A glutamate on a strand of the target, a bacterial JAB1/MPN/MOV34 metalloenzyme domain-containing protein, offers its negative charge at a site that also takes in a partly hydrophobic helix and an acidic loop. The binder is a 123-residue nanobody.

Target sequence: MKMEKAKIVKIPRFIYNRMLEHCYRKLEKRYYDYELQEQKAYGLLSGEVLDDESVLIKNIYPLYKNGRYEDKERMDKKMKEFAIPSETPLEKRGWVVDNKEMGVILSDCIKEDTEIVGAYHMHRVSWTTDILRDTPTTLDTELAKDSETIAVIISMVNPQKPIVRFFYEGLPDRELECNILEDR

Starting binder sequence: EVQLVESGGGLVQPGGSLRLSCAASGFTFLFYWMYWVRQAPGKGLEWVSEIGYRGKRIKYADSVEGRFTISRDNAKNTLYLQMNSLRPEDTAVYYCAKDEEYGRLSRDRIISRGQGTLVTVSS

Co-folded model of the target and the binder:
């Protein structure tokens, strides 16, 4: 079954909570020594695309580095050589997965017989034109285009009432329903 | 150094079959989505097919769906394209390709490809 036909994301409660815990930790500036000290949170989700029009999330991989900044010289050369000139510079927005972190994550996916199926990130600042910040931005959509992943938008505009929404390839009109799988 | 070496092209009659192979080296093959693309004489590059790193998520261009089958052997670092029911319109240089970054999360359309293998479908 193709992911573009999926209508439901099935996510275990503990993984859902871990996305939120990552966001809270970064908002509260409780940084690990080995991560970027910025109030940004993002990560990857792995799992399976099922035949019943659902995506089952099985693992979560918080990301601690930004490949754009950690390998800036090489990435700058690639962007200058291959980037489409009309696009907004990506170095100031969004995150590029660090190659070393991705290698570790993909090795784990192989061991667990899973695939990268999603990426989450936090929106924390309310805008006059987008008070809730619970939908993908144009940049989110552009970065997720042709990715075959679910973009998970986590609005922390009000940290006491977070909003978590799921969008196929970050398209605002392609939202999936969330089905949280509860522990017994 | 990344290397992608295509083989298996040749001259075949309409309705015939060919199997293309792509030997990959210089990178961790099993971490990447892989692609077949083609270029007909005097035309631009056309996407043909793609396959995820576990070989389970597969897509085809409409023009080849049902006739072509992409597959991969991660133990041999090899990508394949089985082409059946070939038509004159399939005549092209076929290229094996990969993204520049792991995991297909970057969509910058920066891809690496090999030198290609020529497929000619003619009576």

Every structure and effect on binding here is a computed estimate, presumably reasonable but never measured. Numbering runs sequentially along each chain and follows no antibody scheme.

At the start, the binder's CDR1 rests on the target helix spanning N99 to I110, CDR2 meets that glutamate, E115, and CDR3 reaches from the helix to the target's D146–E148 loop. Each design is made from, and compared with, the best so far, called the reference.

Design 1. F31→L + K56→R leaves the nanobody a weaker binder in the prediction. In the reference, binder F31 lies against target G103, L106 and S107, while binder K56 only grazes target D113 and E115. The variant cannot be placed reliably. A flat ring may cover the helix around its glycine better than a branched leucine does, though the two substitutions are not separated. Neither is kept.

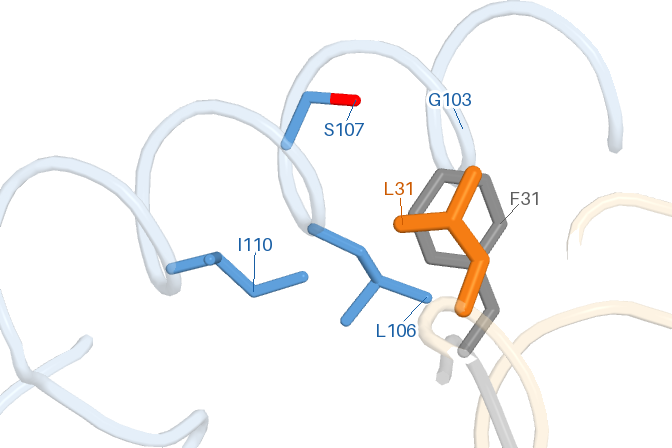
F31→L beside target G103, L106, S107 and I110, with the old side chain gray, the new one orange and target residues blue. The close-ups each come from a single predicted structure, whose polar contacts are dashed; the description keeps to bonds found in a majority of the models.

Design 2. Carrying R57→Q + Y102→V, the binder is predicted to be weaker than the reference. Binder R57, in CDR2, forms a salt bridge with target E115 and hydrogen bonds to the backbone of target I116 and E148. Binder Y102, in CDR3, leans on target N99, M102 and G103. No dependable arrangement emerges for the variant. Glutamine lacks arginine's charge and reach, so it plausibly cannot span strand and loop. The reference stands.

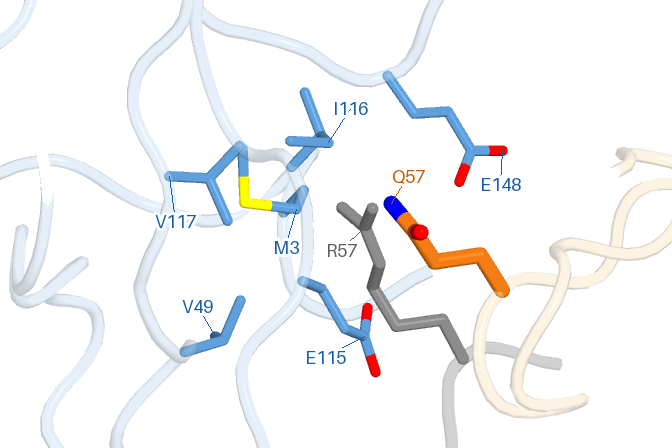
R57→Q with target V49, E115, I116 and E148.

Design 3. The L30→Y + Y53→L mutant looks like a step backward in the model. Binder L30, in CDR1, touches target I110, and binder Y53, in CDR2, touches target L106, one helical turn away. With the residue types exchanged, the binder's position becomes uncertain. Both remain largely hydrophobic, which suggests that shape matters along this helix. The pair is dropped.

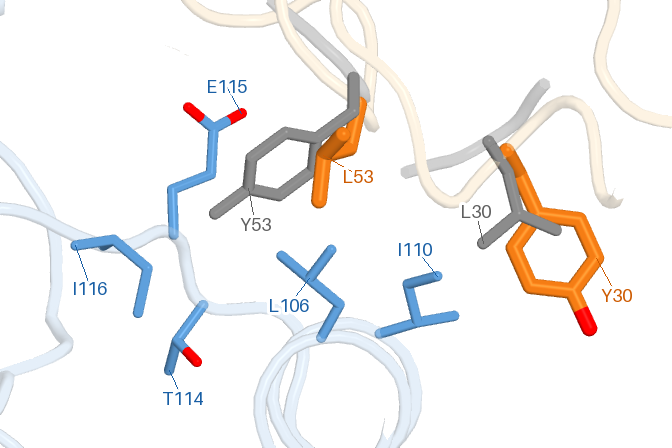
Y53→L and L30→Y with target L106, I110 and E115.

Design 4. W33→Y + E100→L leaves the binder with lower predicted affinity. Binder W33, in CDR1, rests against target E148, whereas binder E100, in CDR3, has no consistent partner on the target. The modelled complex is too uncertain to supply new contacts. The smaller ring may cover less of the glutamate, or leucine may disturb CDR3 itself. The starting binder remains the reference.

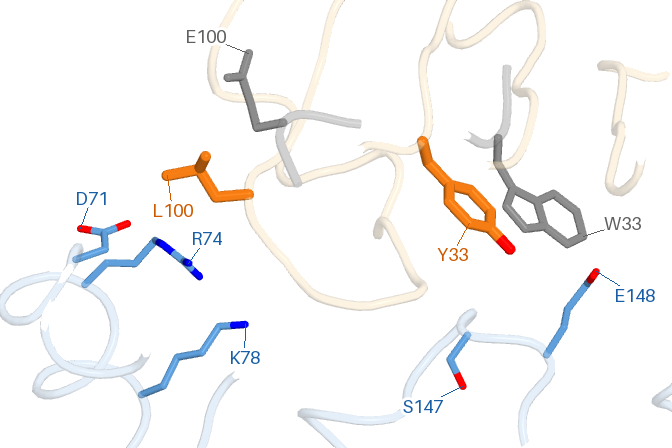
E100→L and W33→Y with target D71, R74, K78, S147 and E148.

Design 5. Carrying Y102→P + S106→G, the binder is expected to be stronger than the reference. Binder Y102 had leaned on target N99, M102 and G103, but proline only brushes M102 and L106. Binder S106 had no regular contact, and glycine comes lightly against target E142 through K145, plus S147. Such faint contacts do not explain the gain. Proline restricts the backbone and glycine permits unusual turns, so together they may help CDR3 adopt a suitable shape. Both carry forward.

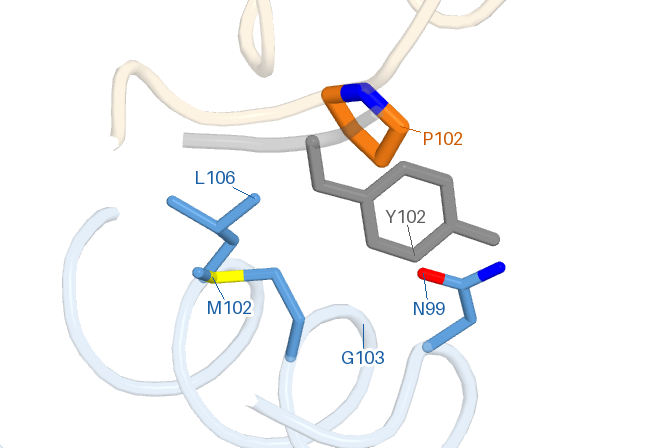
Y102→P with target N99, M102, G103 and L106.

Design 6. Honestly, the R57→I + D108→E mutant looks like a loss of predicted affinity. Binder R57 still links target E115 to the backbone of I116 and E148, while binder D108, in CDR3, just reaches target K78. The variant finds no convincing placement. Isoleucine's side chain can form neither salt bridges nor hydrogen bonds, making it a likelier cause than the lengthened acid. Both are set aside.

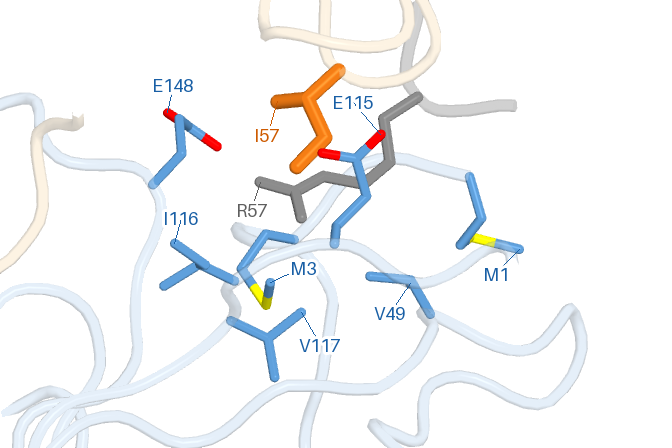
R57→I with target V49, E115, I116 and E148.

Design 7. R107→W + R109→G leaves the nanobody a weaker binder, as computed. In the reference's CDR3, R107 lies against target V96 and R109 skims target D146. Where the replacements sit is unresolved. A rigid indole may fit poorly, and removing two positive charges may reduce attraction to this acidic site. The reference is unchanged.

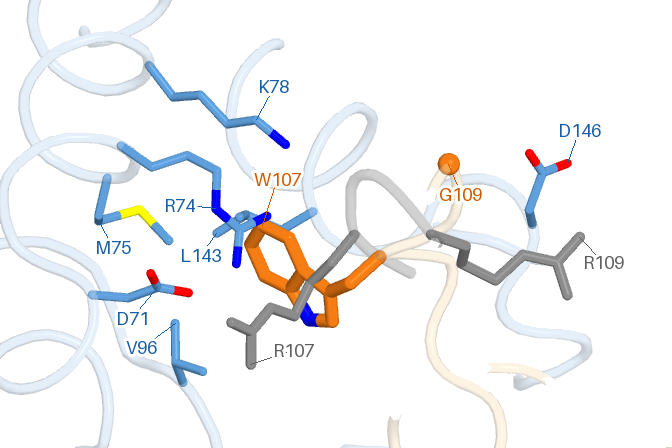
R107→W and R109→G, with the variant laid onto the earlier design's pose, alongside target R74, K78, V96, L143 and D146.

Design 8. Carrying F31→H + R109→Y, the binder is modelled as weaker than the reference. Binder F31 covers target L106, S107 and I110, and binder R109 has only its glancing contact with target D146. Again, the resulting complex is unreliable. Histidine keeps a ring but is smaller and more polar. Together with design 1, this suggests that the helix prefers phenylalanine, although both comparisons include a second substitution. Neither change is retained.

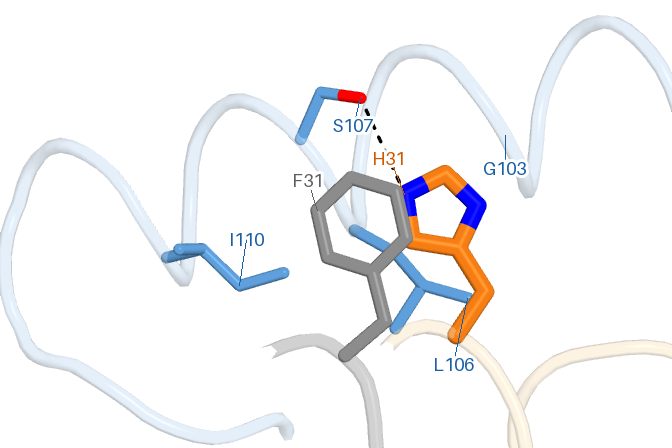
F31→H with target G103, L106, S107 and I110.

Design 9. The G52→S + R54→L mutant looks like a large improvement in predicted binding. In CDR2, G52 had no stable contact, and serine now hydrogen bonds to target E115. Binder R54 had held target D113 through a salt bridge and a hydrogen bond to its backbone. Leucine gives up both, along with contact with target T114, but still lies against D113 and E115 and keeps its own backbone hydrogen bond to E115.

Binder K56 takes over both bonds to target D113 and also settles against E115, while binder E101 loses an unfavorable approach to target D71. The gain plausibly comes from this reorganization, and neither substitution can be credited alone. This design becomes the reference.

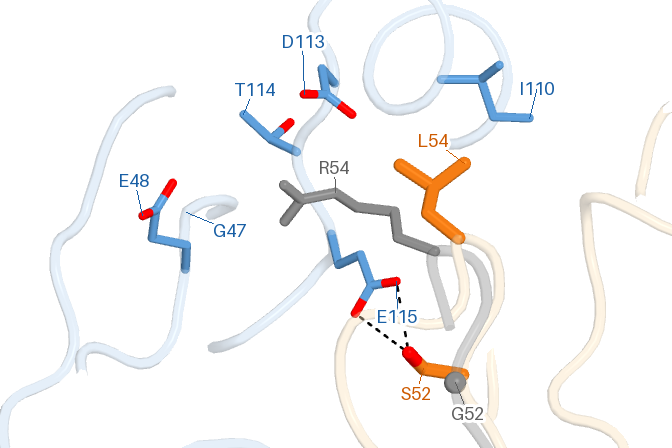
R54→L and G52→S with target I110, D113, T114 and E115.

Design 10. L54→N + G106→Y leaves the binder far weaker in the prediction. Asparagine hydrogen bonds to the backbone of target T114, replacing leucine's contacts with target D113 and E115, including the backbone hydrogen bond. Tyrosine meets target V96, whereas glycine had grazed L143 and K145. Binder R57 and R104 gain salt bridges to target E148, but binder W33 loses target E148, binder K56 leaves target E115, and R57 loses its bond to target I116. Extra charge pairs apparently cannot repay a loosened hold on the strand. The pair is discarded.

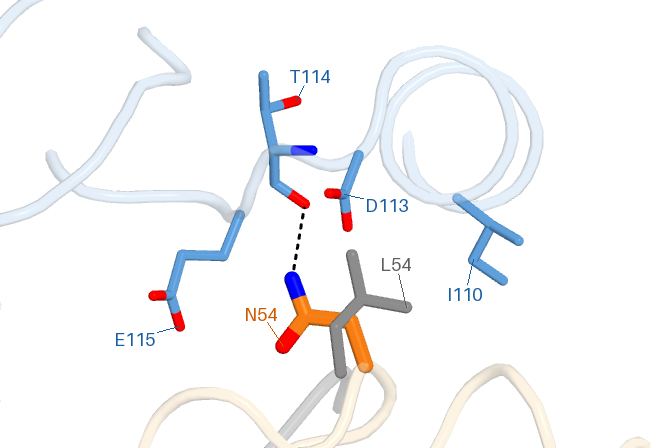
L54→N with target I110, D113, T114 and E115.

Design 11. Carrying L30→S + R107→P, the binder is probably stronger than the reference, by the model's estimate. Serine keeps leucine's contact with target I110. Binder R107 had been hydrogen bonding to target N99 and the backbone of V97, and proline instead nestles against target K78 and L143. Its compact ring may suit that leucine and the lysine's hydrocarbon stem while stiffening CDR3, though the serine could contribute too. Both enter the reference.

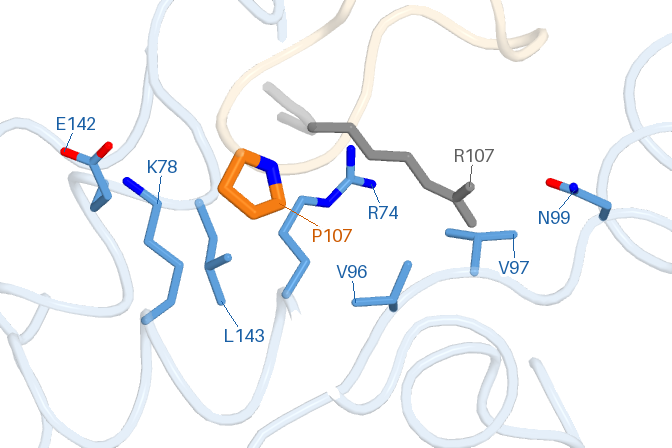
R107→P with target K78, V97, N99 and L143.

Design 12. Honestly, the L54→F + R57→G mutant looks like a long step backward in computed binding. In the reference, L54 sits against target D113 and E115, while R57 touches target V49 and bonds to E115, I116 and E148. The variant yields no trustworthy pose. Glycine removes the whole bridging side chain and phenylalanine adds bulk nearby, so CDR2 may lose its fit at both places. Neither is kept.

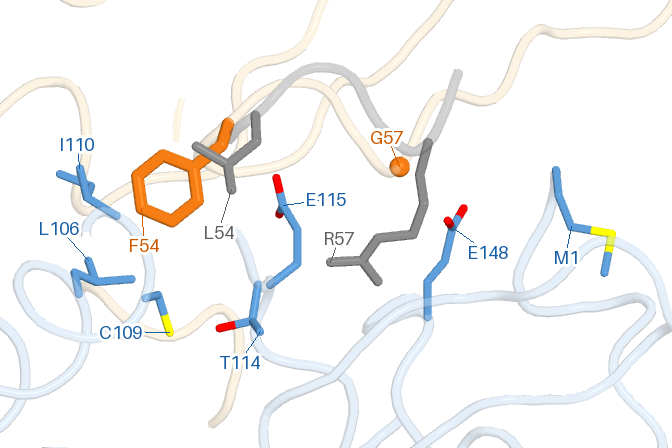
L54→F and R57→G with target C109, I110, T114, E115 and E148.

Design 13. G103→T + P107→R leaves the binder with weaker predicted binding. Binder G103, in CDR3, only skims target M102 and L106, and threonine makes fuller contact with M102. The restored arginine trades target K78 and L143 for V96 and a hydrogen bond to the V97 backbone. Binder R57 and L105 gain some packing, but binder R109 loses its bond to the backbone of target D146. The result fits a preference for proline at 107, although threonine may also strain the loop. The reference holds.

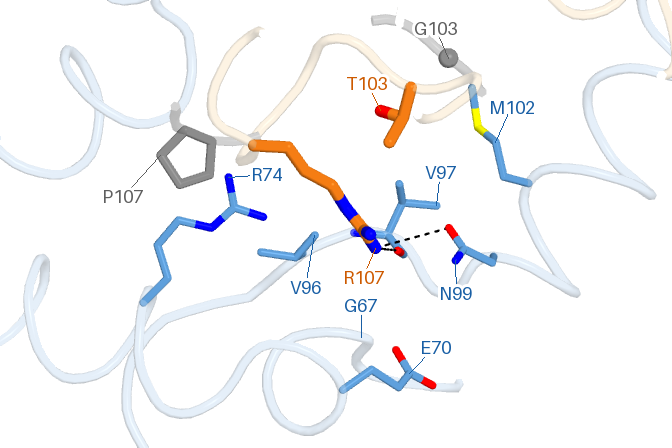
P107→R and G103→T with target R74, V96, V97, N99 and M102.

Design 14. Carrying P107→E + R109→N, the binder is expected to be weaker than the reference. Glutamate forms a salt bridge with target R74 in place of proline's contacts with K78 and L143. Asparagine finds no lasting partner, so the hydrogen bond to the target D146 backbone disappears. Neither the new salt bridge nor a contact between binder L105 and target V97 seems to cover these losses. The pair is dropped.

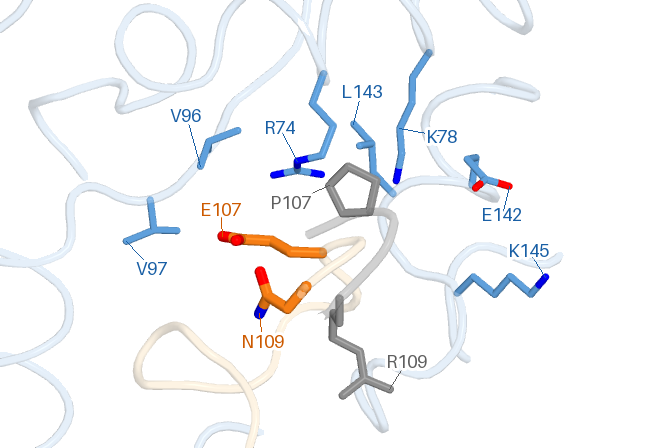
P107→E and R109→N with target R74, K78, V97 and L143.

Design 15. The R57→Q + G103→S mutant looks like a setback in the model. Glutamine still touches target V49 but loses arginine's salt bridge to E115 and its bonds to the I116 and E148 backbone. Serine presses on target V97 and M102, where glycine had made only light contact with the helix. Packing shifts elsewhere too: binder L105 gains target A144 and S147, while binder S30 loses target I110. The missing arginine bonds are a likely cause, consistent with every other replacement at 57. The reference stays.

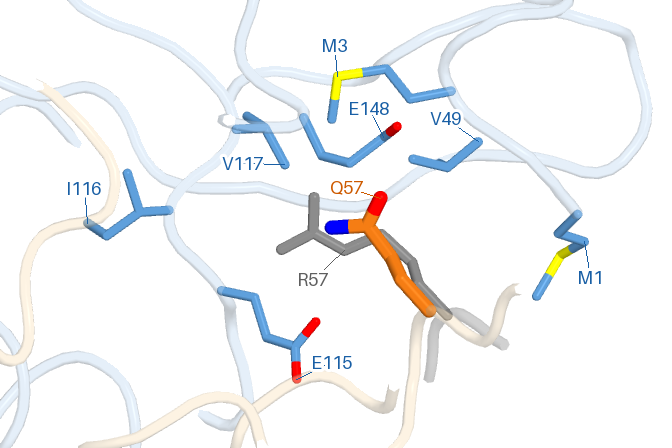
R57→Q with target M3, V49, E115, I116 and E148.

Design 16. L54→Y + L105→H leaves the nanobody a far weaker binder, as predicted. Tyrosine gives up leucine's place at target D113 and E115 for C109 and I110, and hydrogen bonds to the T114 backbone. In CDR3, histidine abandons leucine's hydrophobic partners, target L44 and M102, for S147 and the D146 backbone. The whole binder shifts, with its F31 sliding from target S107 and I110 toward N99 and M102. Either substitution could drive that movement, and neither is retained.

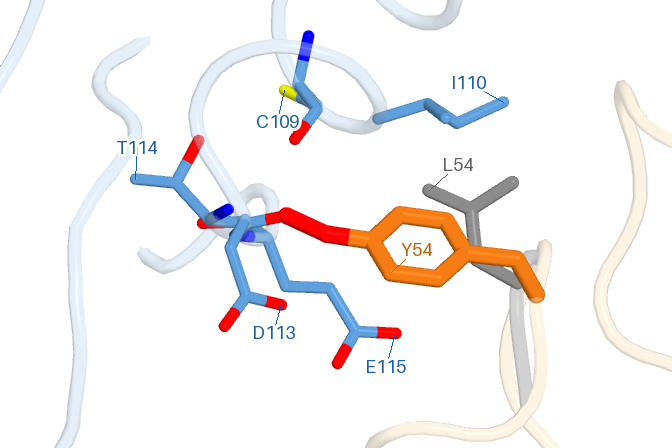
L54→Y, with the old binder laid onto the new pose, alongside target C109, I110, D113, T114 and E115.

The best of the series is design 11, predicted to bind far better than the start. It carries L30→S + G52→S + R54→L + Y102→P + S106→G + R107→P.

Final binder sequence: EVQLVESGGGLVQPGGSLRLSCAASGFTFSFYWMYWVRQAPGKGLEWVSEISYLGKRIKYADSVEGRFTISRDNAKNTLYLQMNSLRPEDTAVYYCAKDEEPGRLGPDRIISRGQGTLVTVSS

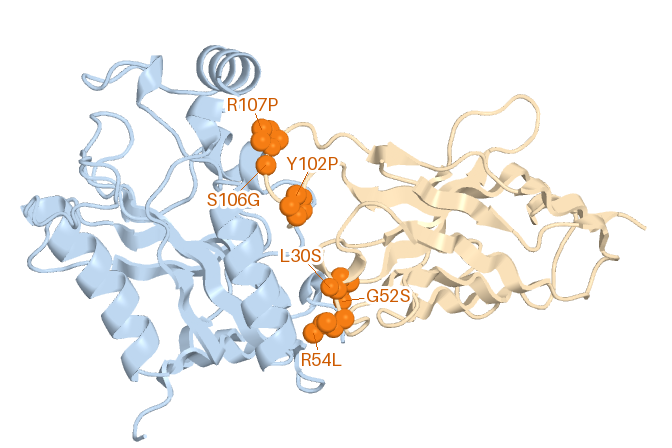
The whole final complex, with the target pale blue, the binder pale orange and side chains that differ from the start as orange spheres.

The predictions favor a binder whose CDR2 surrounds target E115: a small hydrogen-bonding serine at 52, leucine at 54, lysine at 56 to pair with target D113, and arginine at 57 to join the strand to the acidic loop. Along the target helix, they favor aromatic binder residues at 31 and 53, while serine suffices at 30, and a hydrophobic leucine at 105 against target L44 and M102. The acidic loop is met by binder W33 and the positive K59, R104 and R109. CDR3 does best with prolines at 102 and 107 and glycines at 103 and 106.

Because substitutions come in pairs, these single-position preferences remain inferences. The models argue against replacing binder R57, putting asparagine or an aromatic ring at 54, enlarging the CDR3 glycines, or accepting a new salt bridge at the expense of existing packing and backbone hydrogen bonds.